# Fitting a minibinder to histidinol-phosphate aminotransferase

The site on histidinol-phosphate aminotransferase posed a mixed chemical problem. Aromatic and aliphatic side chains lay near both basic and acidic ones, so a partner had to cover nonpolar surface while leaving charged groups either paired or in water. The starting design was a helical minibinder of 87 residues.

Target sequence: MSEKLWRKNLINIEPYVAGEQPKNENIIKLNANENPYPPAAGVQDVLRRKDIFDLKKYPSADAVPLKAALAERYGLAPENVFCGNGSDDVLATAFRAFFNSDKPVFYPDITYSFYPVWCELLKIPYETKPVDCDFLINVKDFYPENGGVVIPNPNAPTAIGVGKDFIIDLLEHNRDVIVIIDEAYVDFGRYSCVELIREYDNLIVTQTFSKSRSLAGMRIGMAFAQPELISYMQAVKDSYNSYPLDQLAIETAIASLNDEKYFRDTVEKIKATRDRSAKAFRDMGFKVTDSETNFLFVSHPTIPAEEIFAYTREKGIFIRYFKKPVIDKWLRITIGTDEQMDKLIDAVKECIENR

Starting binder sequence: GMSPWEEFEDYDDEERYILLGILLEFVLNGEPLSAEYRDVLRRFLESRRRGRNDNFEDPEVLADFEAFFGVDPDEMLARLDAQDAAD

Backbone model:
Amino acid sequence: MSEKLWRKNLINIEPYVAGEQPKNENIIKLNANENPYPPAAGVQDVLRRKDIFDLKKYPSADAVPLKAALAERYGLAPENVFCGNGSDDVLATAFRAFFNSDKPVFYPDITYSFYPVWCELLKIPYETKPVDCDFLINVKDFYPENGGVVIPNPNAPTAIGVGKDFIIDLLEHNRDVIVIIDEAYVDFGRYSCVELIREYDNLIVTQTFSKSRSLAGMRIGMAFAQPELISYMQAVKDSYNSYPLDQLAIETAIASLNDEKYFRDTVEKIKATRDRSAKAFRDMGFKVTDSETNFLFVSHPTIPAEEIFAYTREKGIFIRYFKKPVIDKWLRITIGTDEQMDKLIDAVKECIENR
Amino acid sequence: GMSPWEEFEDYDDEERYILLGILLEFVLNGEPLSAEYRDVLRRFLESRRRGRNDNFEDPEVLADFEAFFGVDPDEMLARLDAQDAAD
């Protein structure tokens, strides 16, 4: 599988031309939490220089340059960093490495859809812990003896984050097992627990370039932990037939990290659009959770979520509807540009008015 | 609950990408899949063997998936058939 790099380049990003948009972009995609802004200019420069990369050379076996760049950004050592092919690869590697007891792994009942998939595929016993009527996680539900803990912060699809005191309480009551904090959306929120890895030898924090840095197509994820945990994750990844992190992914990730201003500016634009859109949905009568992500989680008290989903889809606007009975009255809505959100809000208003 | 296929139908394209990638890696590593997860992967592979895109809403996502994984539907289907026979 190691020869895939040049094929990604054949699909290729068209050169960005300021002020021009392809006419085939009639669809507004707000259903997969994609970042509406392009990657940083330095990333685009790397992609234009793809002929300079020697594709006959093997990528770094453990992504040494990227680990160094991430370590520098977070005030850590490279030994604190694991890199993988997206956060799904990183999480699966951690599950394989650390969730091998006969005791159940605990995670919230309304959360990221893939935790039970990995548990089922890897034959890991698990037990979900209920969120309350406001979708809040109760830390005390994680105190009983278990085989490990996984909590996304902020949580998906609910968009709600927890703070430092919650995470410390969780870690203190789970010292004999690994606690994974899945920070896929952290850059849109208020708190990251990466700093706690210095104090807690049972903490793994996972993050991704997919959401805040607009690099979903490059499949770049990472974990932060004390060096012993990272060494076990690396050993597990090396023992399985998985895809290596390629040189283009490494170089684009580093280029993204080198443009802190662009990163912060686009994150702040998304947060501003989120807050304005949340108000607009509340003004239309929706319940809206307090989001620390790049999406909203909303429910109308009288109009079925499926009806809103169908109406907006007919208008070419794609949002996320869940068939699961627990949340089938809710919609998850990715934050796009102000223009995209305005079009969605207008369509939702029409749907409400036509009843 | 929902079966793996029912959940897959409820997924967005990113979730479909992730699940199919995981299932392909299990097959390539010789790790067993349950019959229900084999069914999900089989439906995707059969669609692709016929040159169809029945599983991704955005054809660009399918193209990115195949560029990354280099899927050979006939080879993967043969491996799934071997797992079916072992059950």

All structures and outcomes here were computed rather than measured, with each replacement judged by how the interface scored in a model of the complex. Every round began from the best design so far.

## Round 1: Tyr11 to Arg

Binder Tyr11, in the loop between the first two helices, rested against the target's Phe114. With Arg in its place, the variant scored far below the starting design.

The complex could not be modelled reliably, so no new contacts could be assigned. A flexible, charged side chain was probably a poor substitute for a ring beside Phe114. Tyr11 stayed.

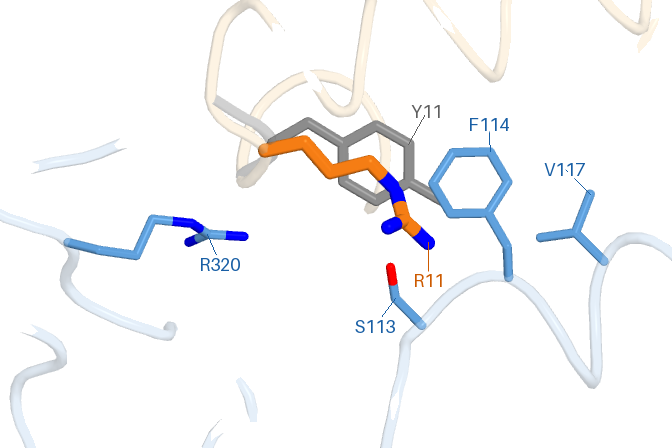
Binder Tyr11 to Arg, laid onto the earlier pose, with the old side chain in gray, the new one in orange and target Ser113, Phe114, Val117 and Arg320 in blue. These views use one predicted model apiece and draw its polar contacts as dashes; the text follows the consensus of the predictions, so the two can differ.

## Round 2: Glu7 to Arg

Glu7, in the binder's first helix, only grazed target Lys324. Reversing its charge with Arg made predicted binding much stronger, and this variant became the best design so far.

Arg7 lay against target Pro116 and formed a salt bridge with Glu120. The binder also shifted, bringing its Phe26 against target Trp118 and its Tyr37 against Glu120. Salt bridges from binder Asp12 to target Arg332 and from binder Glu14 to target Lys211 were lost, as was the contact of binder Ile18 with target Asp88. The new charge pair and packing apparently outweighed those losses.

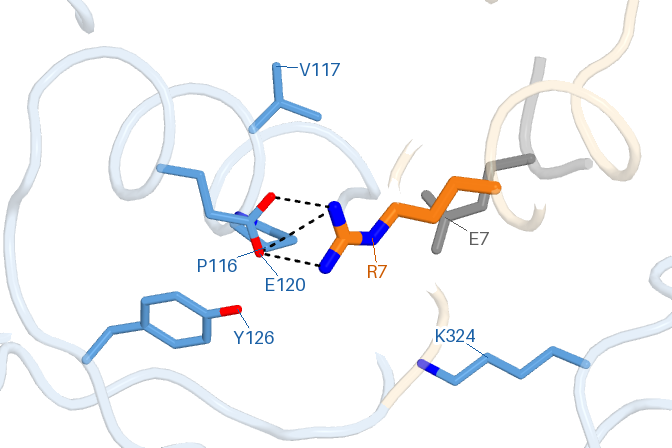
Binder Glu7 to Arg, with target Pro116, Val117, Glu120, Tyr126 and Lys324.

## Round 3: Phe69 to Tyr

Binder Phe69, in the fourth helix, had touched target Tyr243 in the starting model but now had no consistent partner. Replacing it with Tyr left predicted binding essentially unchanged.

Tyr69 found no lasting contact either, so its added hydroxyl presumably had nothing to offer the interface. The replacement was dropped.

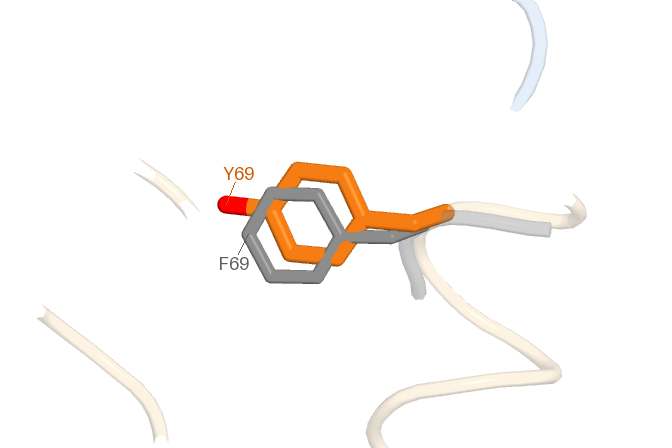
Binder Phe69 to Tyr, with no target residue near enough to be drawn.

## Round 4: Pro4 to Tyr and Tyr37 to Trp

Pro4, in the binder's first helix, brushed target Glu120. Tyr37, in its third helix, lay against target Val117, Glu120 and Leu121 and hydrogen-bonded to Glu120. The variant with Tyr4 and Trp37 was inferior by the score and was set aside.

Tyr4 contacted Glu120, while Trp37 kept only Val117 and Leu121. In a shifted pose, binder Tyr11 reached target Ser113 and binder Asp12 regained target Arg332, but the binder's Arg7 and Phe26 left Pro116 and Trp118, respectively. Losing the Tyr37 hydrogen bond may have mattered, though the two replacements could not be judged separately.

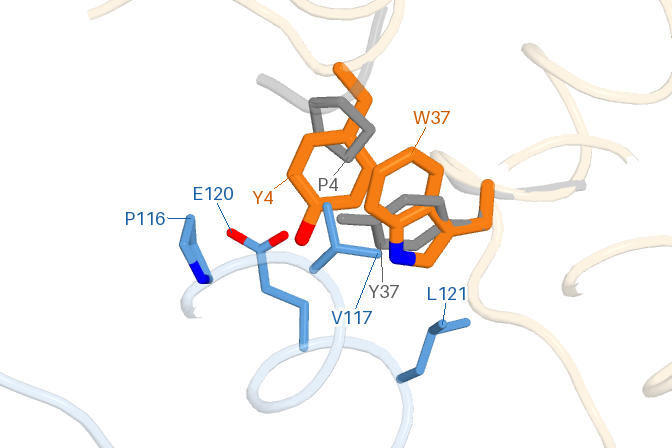
Binder Tyr37 to Trp and Pro4 to Tyr, with target Pro116, Val117, Glu120 and Leu121.

## Round 5: Pro4 to Lys

Binder Pro4, with its glancing contact to target Glu120, was next changed to Lys alone. Predicted binding was much weaker, and Pro4 was retained.

No trustworthy pose emerged, so contacts could not explain the result. Proline often suits the start of a helix, and its rigidity may have been worth more here than a possible charge pair with Glu120.

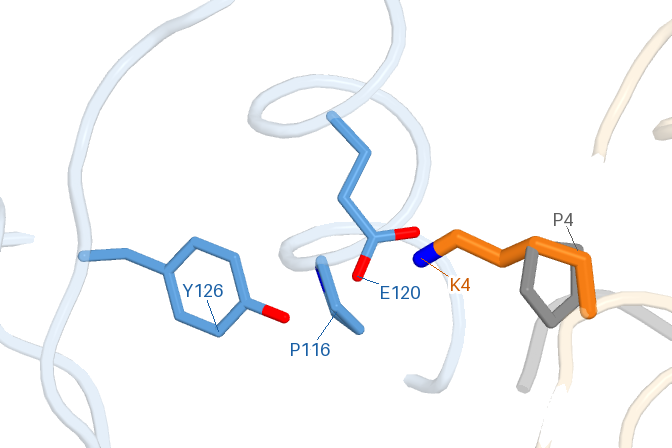
Binder Pro4 to Lys, laid onto the earlier pose, with target Pro116, Glu120 and Tyr126.

## Round 6: Tyr11 to Phe and Asp84 to Ala

Binder Tyr11 leaned on target Phe114, whereas Asp84, in the binder's fifth helix, had no regular contact with the target. With Phe11 and Ala84, the variant scored above the best design so far, and both replacements were carried forward.

Phe11 touched target Ser113 as well as Phe114, and Ala84 remained outside the interface. Removing the hydroxyl plausibly let the ring settle more closely. Neither replacement was tested alone, however, and Ala84 could have helped indirectly, since alanine favors helices.

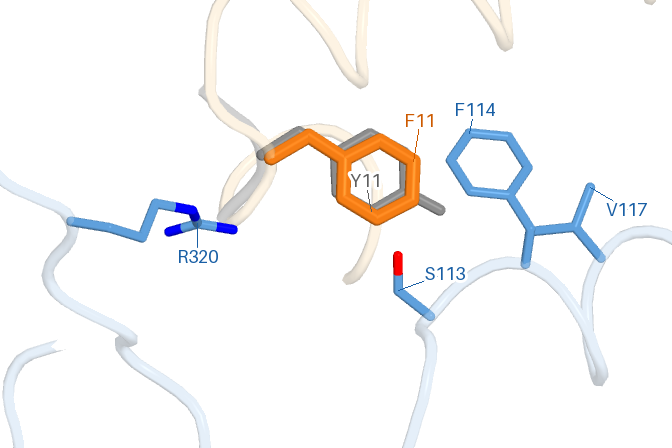
Binder Tyr11 to Phe, with target Ser113, Phe114, Val117 and Arg320.

## Round 7: Asp10 to Asn

Binder Asp10, at the end of the first helix, made a backbone hydrogen bond to target Arg320, touched Phe322 and Lys323, and hydrogen-bonded to the Lys323 backbone. Its neutral counterpart, Asn, scored about the same, so Asp10 remained.

The pose moved, leaving Asn10 only fleeting contact with target Arg320, Lys323 and Lys324. The contacts did not explain why losing those hydrogen bonds cost so little.

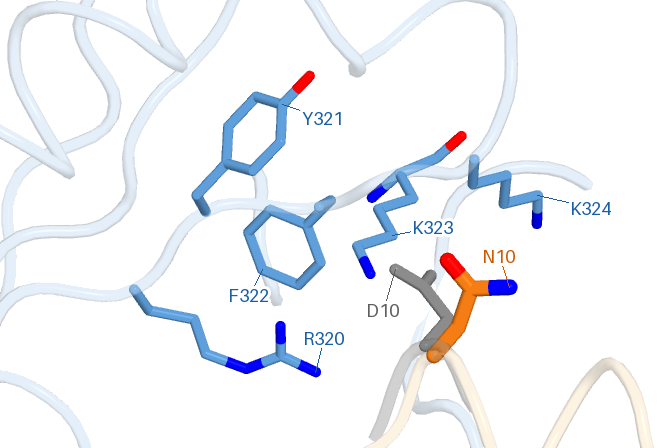
Binder Asp10 to Asn, with the target stretch from Arg320 to Lys324.

## Round 8: Phe26 to Met

Phe26, in the binder's second helix, sat against target Trp118 and Leu121. Exchanging it for Met gave weaker predicted binding, and the replacement was not kept.

Met26 still reached Leu121 but no longer Trp118. Both side chains are nonpolar, so the likely difference was shape: a broad, rigid ring could span two neighbors where a thin, flexible chain covered one.

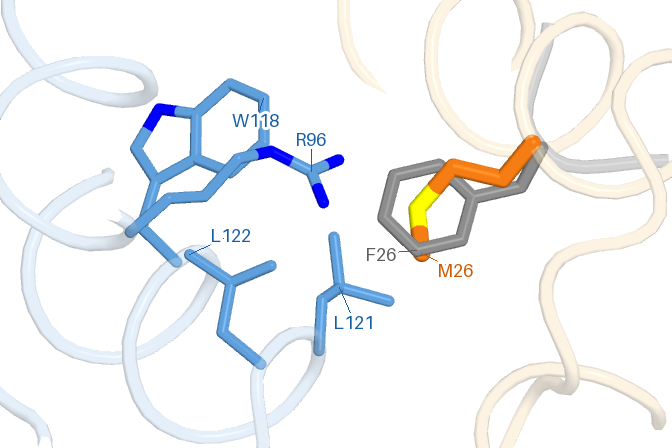
Binder Phe26 to Met, with target Arg96, Trp118, Leu121 and Leu122.

## Round 9: Ile22 to Phe and Tyr37 to Met

Binder Ile22, in the second helix, contacted target Phe114 and Trp118, while binder Tyr37 covered target Val117, Glu120 and Leu121. Introducing Phe22 and Met37 together put the variant far below the best design so far, which stood.

Phe22 touched target Asp88, Ala92 and Trp118 but left Phe114. Met37 kept only Leu121 and lacked the hydrogen bond to Glu120. The binder moved and recovered some starting contacts, but its Arg7 lost Pro116 and its Phe26 lost Trp118. Extra bulk at position 22, the missing phenol at 37, or both could have been responsible.

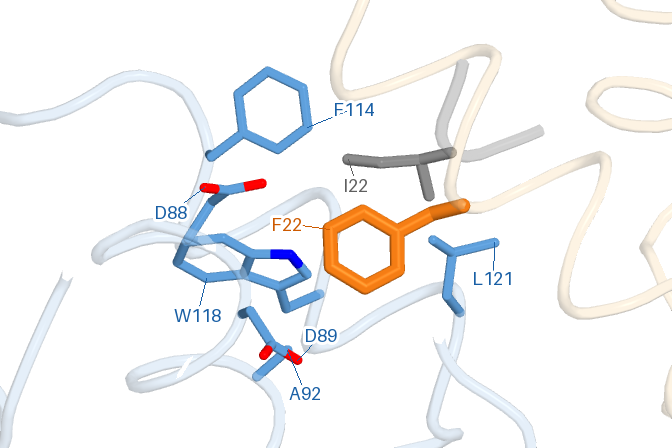
Binder Ile22 to Phe, with target Asp88, Ala92, Phe114 and Trp118 among the residues drawn.

## Round 10: Asp12 to Glu and Glu57 to Tyr

Both binder residues sat in loops and formed salt bridges, Asp12 with target Arg320 and Glu57 with target Arg313. The variant carrying Glu12 and Tyr57 was level by the score and was not adopted.

Glu12 touched Arg320 without a salt bridge, Tyr57 had no stable partner, and binder Glu15 lost its hydrogen bond to target Ser113. New contacts, from binder Arg7 to target Val117 and binder Glu14 to target Ala32, may have compensated. Salt bridges exposed to water also often contribute little.

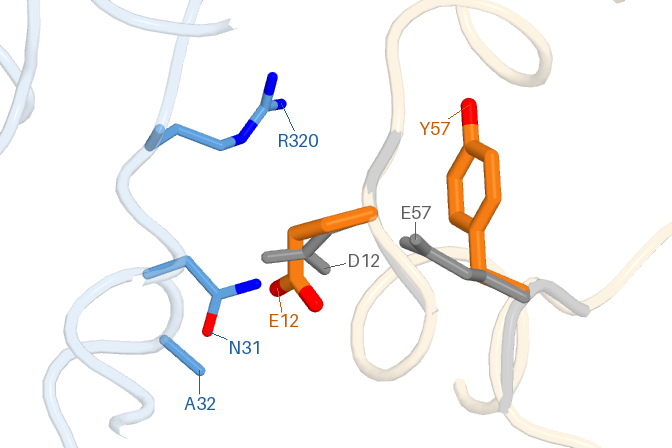
Binder Asp12 to Glu and Glu57 to Tyr, with the old binder laid onto the new pose beside target Asn31, Ala32 and Arg320.

## Round 11: Glu15 to Leu

Glu15, in the binder's second helix, hydrogen-bonded to target Ser113, lay against Phe114 and formed a salt bridge with Arg320. Leu at this position was far inferior by the score, so Glu15 stayed.

The variant could not be placed on the target with any certainty. Leucine can supply neither polar interaction, which suggested that the carboxylate helped fix the binder's position.

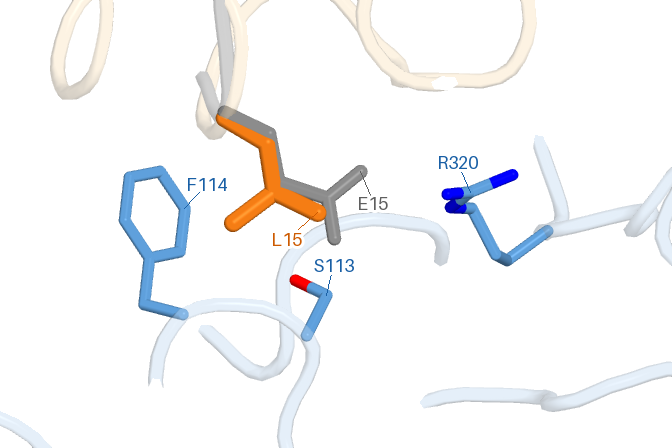
Binder Glu15 to Leu, laid onto the earlier pose, with target Ser113, Phe114 and Arg320.

## Round 12: Glu66 to Asn and Phe68 to Met

In the binder's fourth helix, Glu66 had no persistent target contact and Phe68 merely skimmed target Lys4. Changing them to Asn and Met made no clear difference to predicted binding, and neither was carried forward.

Although the pose shifted, neither new side chain engaged the target steadily. As in round 3, this helix seemed peripheral.

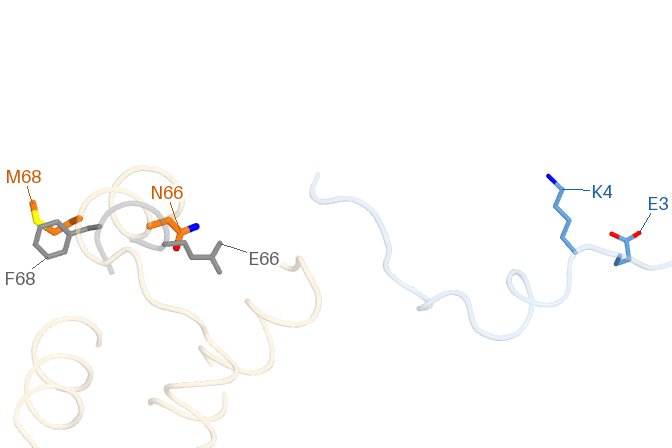
Binder Phe68 to Met and Glu66 to Asn, with target Glu3 and Lys4.

## Round 13: Phe11 to Leu

Binder Phe11, nestled against target Ser113 and Phe114, was replaced with Leu. The variant scored below the best design so far, and Phe11 was kept.

In a shifted pose, Leu11 made only marginal contact with target Ser113, Phe114 and Arg320. Together with the Arg and Tyr versions, this suggested that the position needed an aromatic ring's reach and flat face.

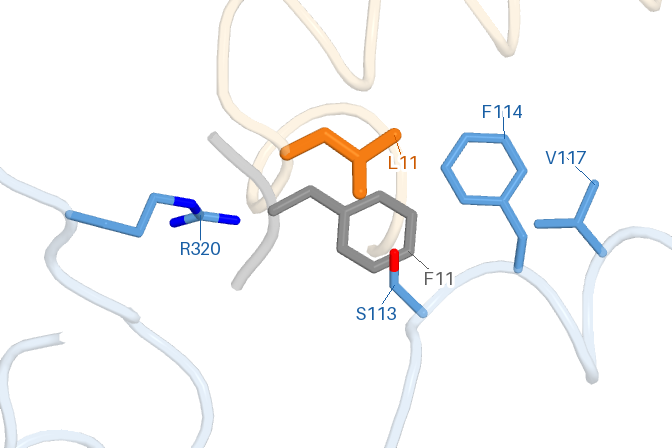
Binder Phe11 to Leu, with target Ser113, Phe114, Val117 and Arg320.

## The resulting design

The best design overall came from round 6 and combined Glu7 to Arg, Tyr11 to Phe and Asp84 to Ala. It scored far above the starting design, and its interface was predicted with confidence.

Final binder sequence: GMSPWERFEDFDDEERYILLGILLEFVLNGEPLSAEYRDVLRRFLESRRRGRNDNFEDPEVLADFEAFFGVDPDEMLARLDAQAAAD

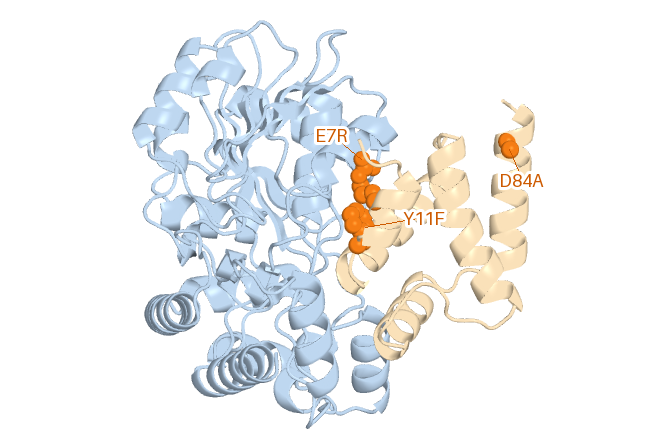
The whole final complex, with the target in pale blue, the binder in pale orange and side chains that differ from the start as orange spheres.

## What this target wanted from a binder

The predictions favored nonpolar cover for target Phe114, Trp118 and Leu121, supplied by binder Phe11, Ile18, Leu19, Ile22 and Phe26, with aromatic rings preferred at 11 and 26. Around that core they favored complementary charges: binder Arg7 for target Glu120, and binder Glu15 for target Arg320 and Ser113. Binder Tyr37 offered both packing and a hydrogen bond, although it was only ever replaced alongside another residue.

They disfavored Arg or Leu at binder position 11, Leu at 15, Met at 26 and Lys at 4, as well as Tyr4 with Trp37 and Phe22 with Met37. The replacements tried at 10, 12, 57, 66, 68 and 69 made little difference, even where they removed a modelled hydrogen bond or salt bridge.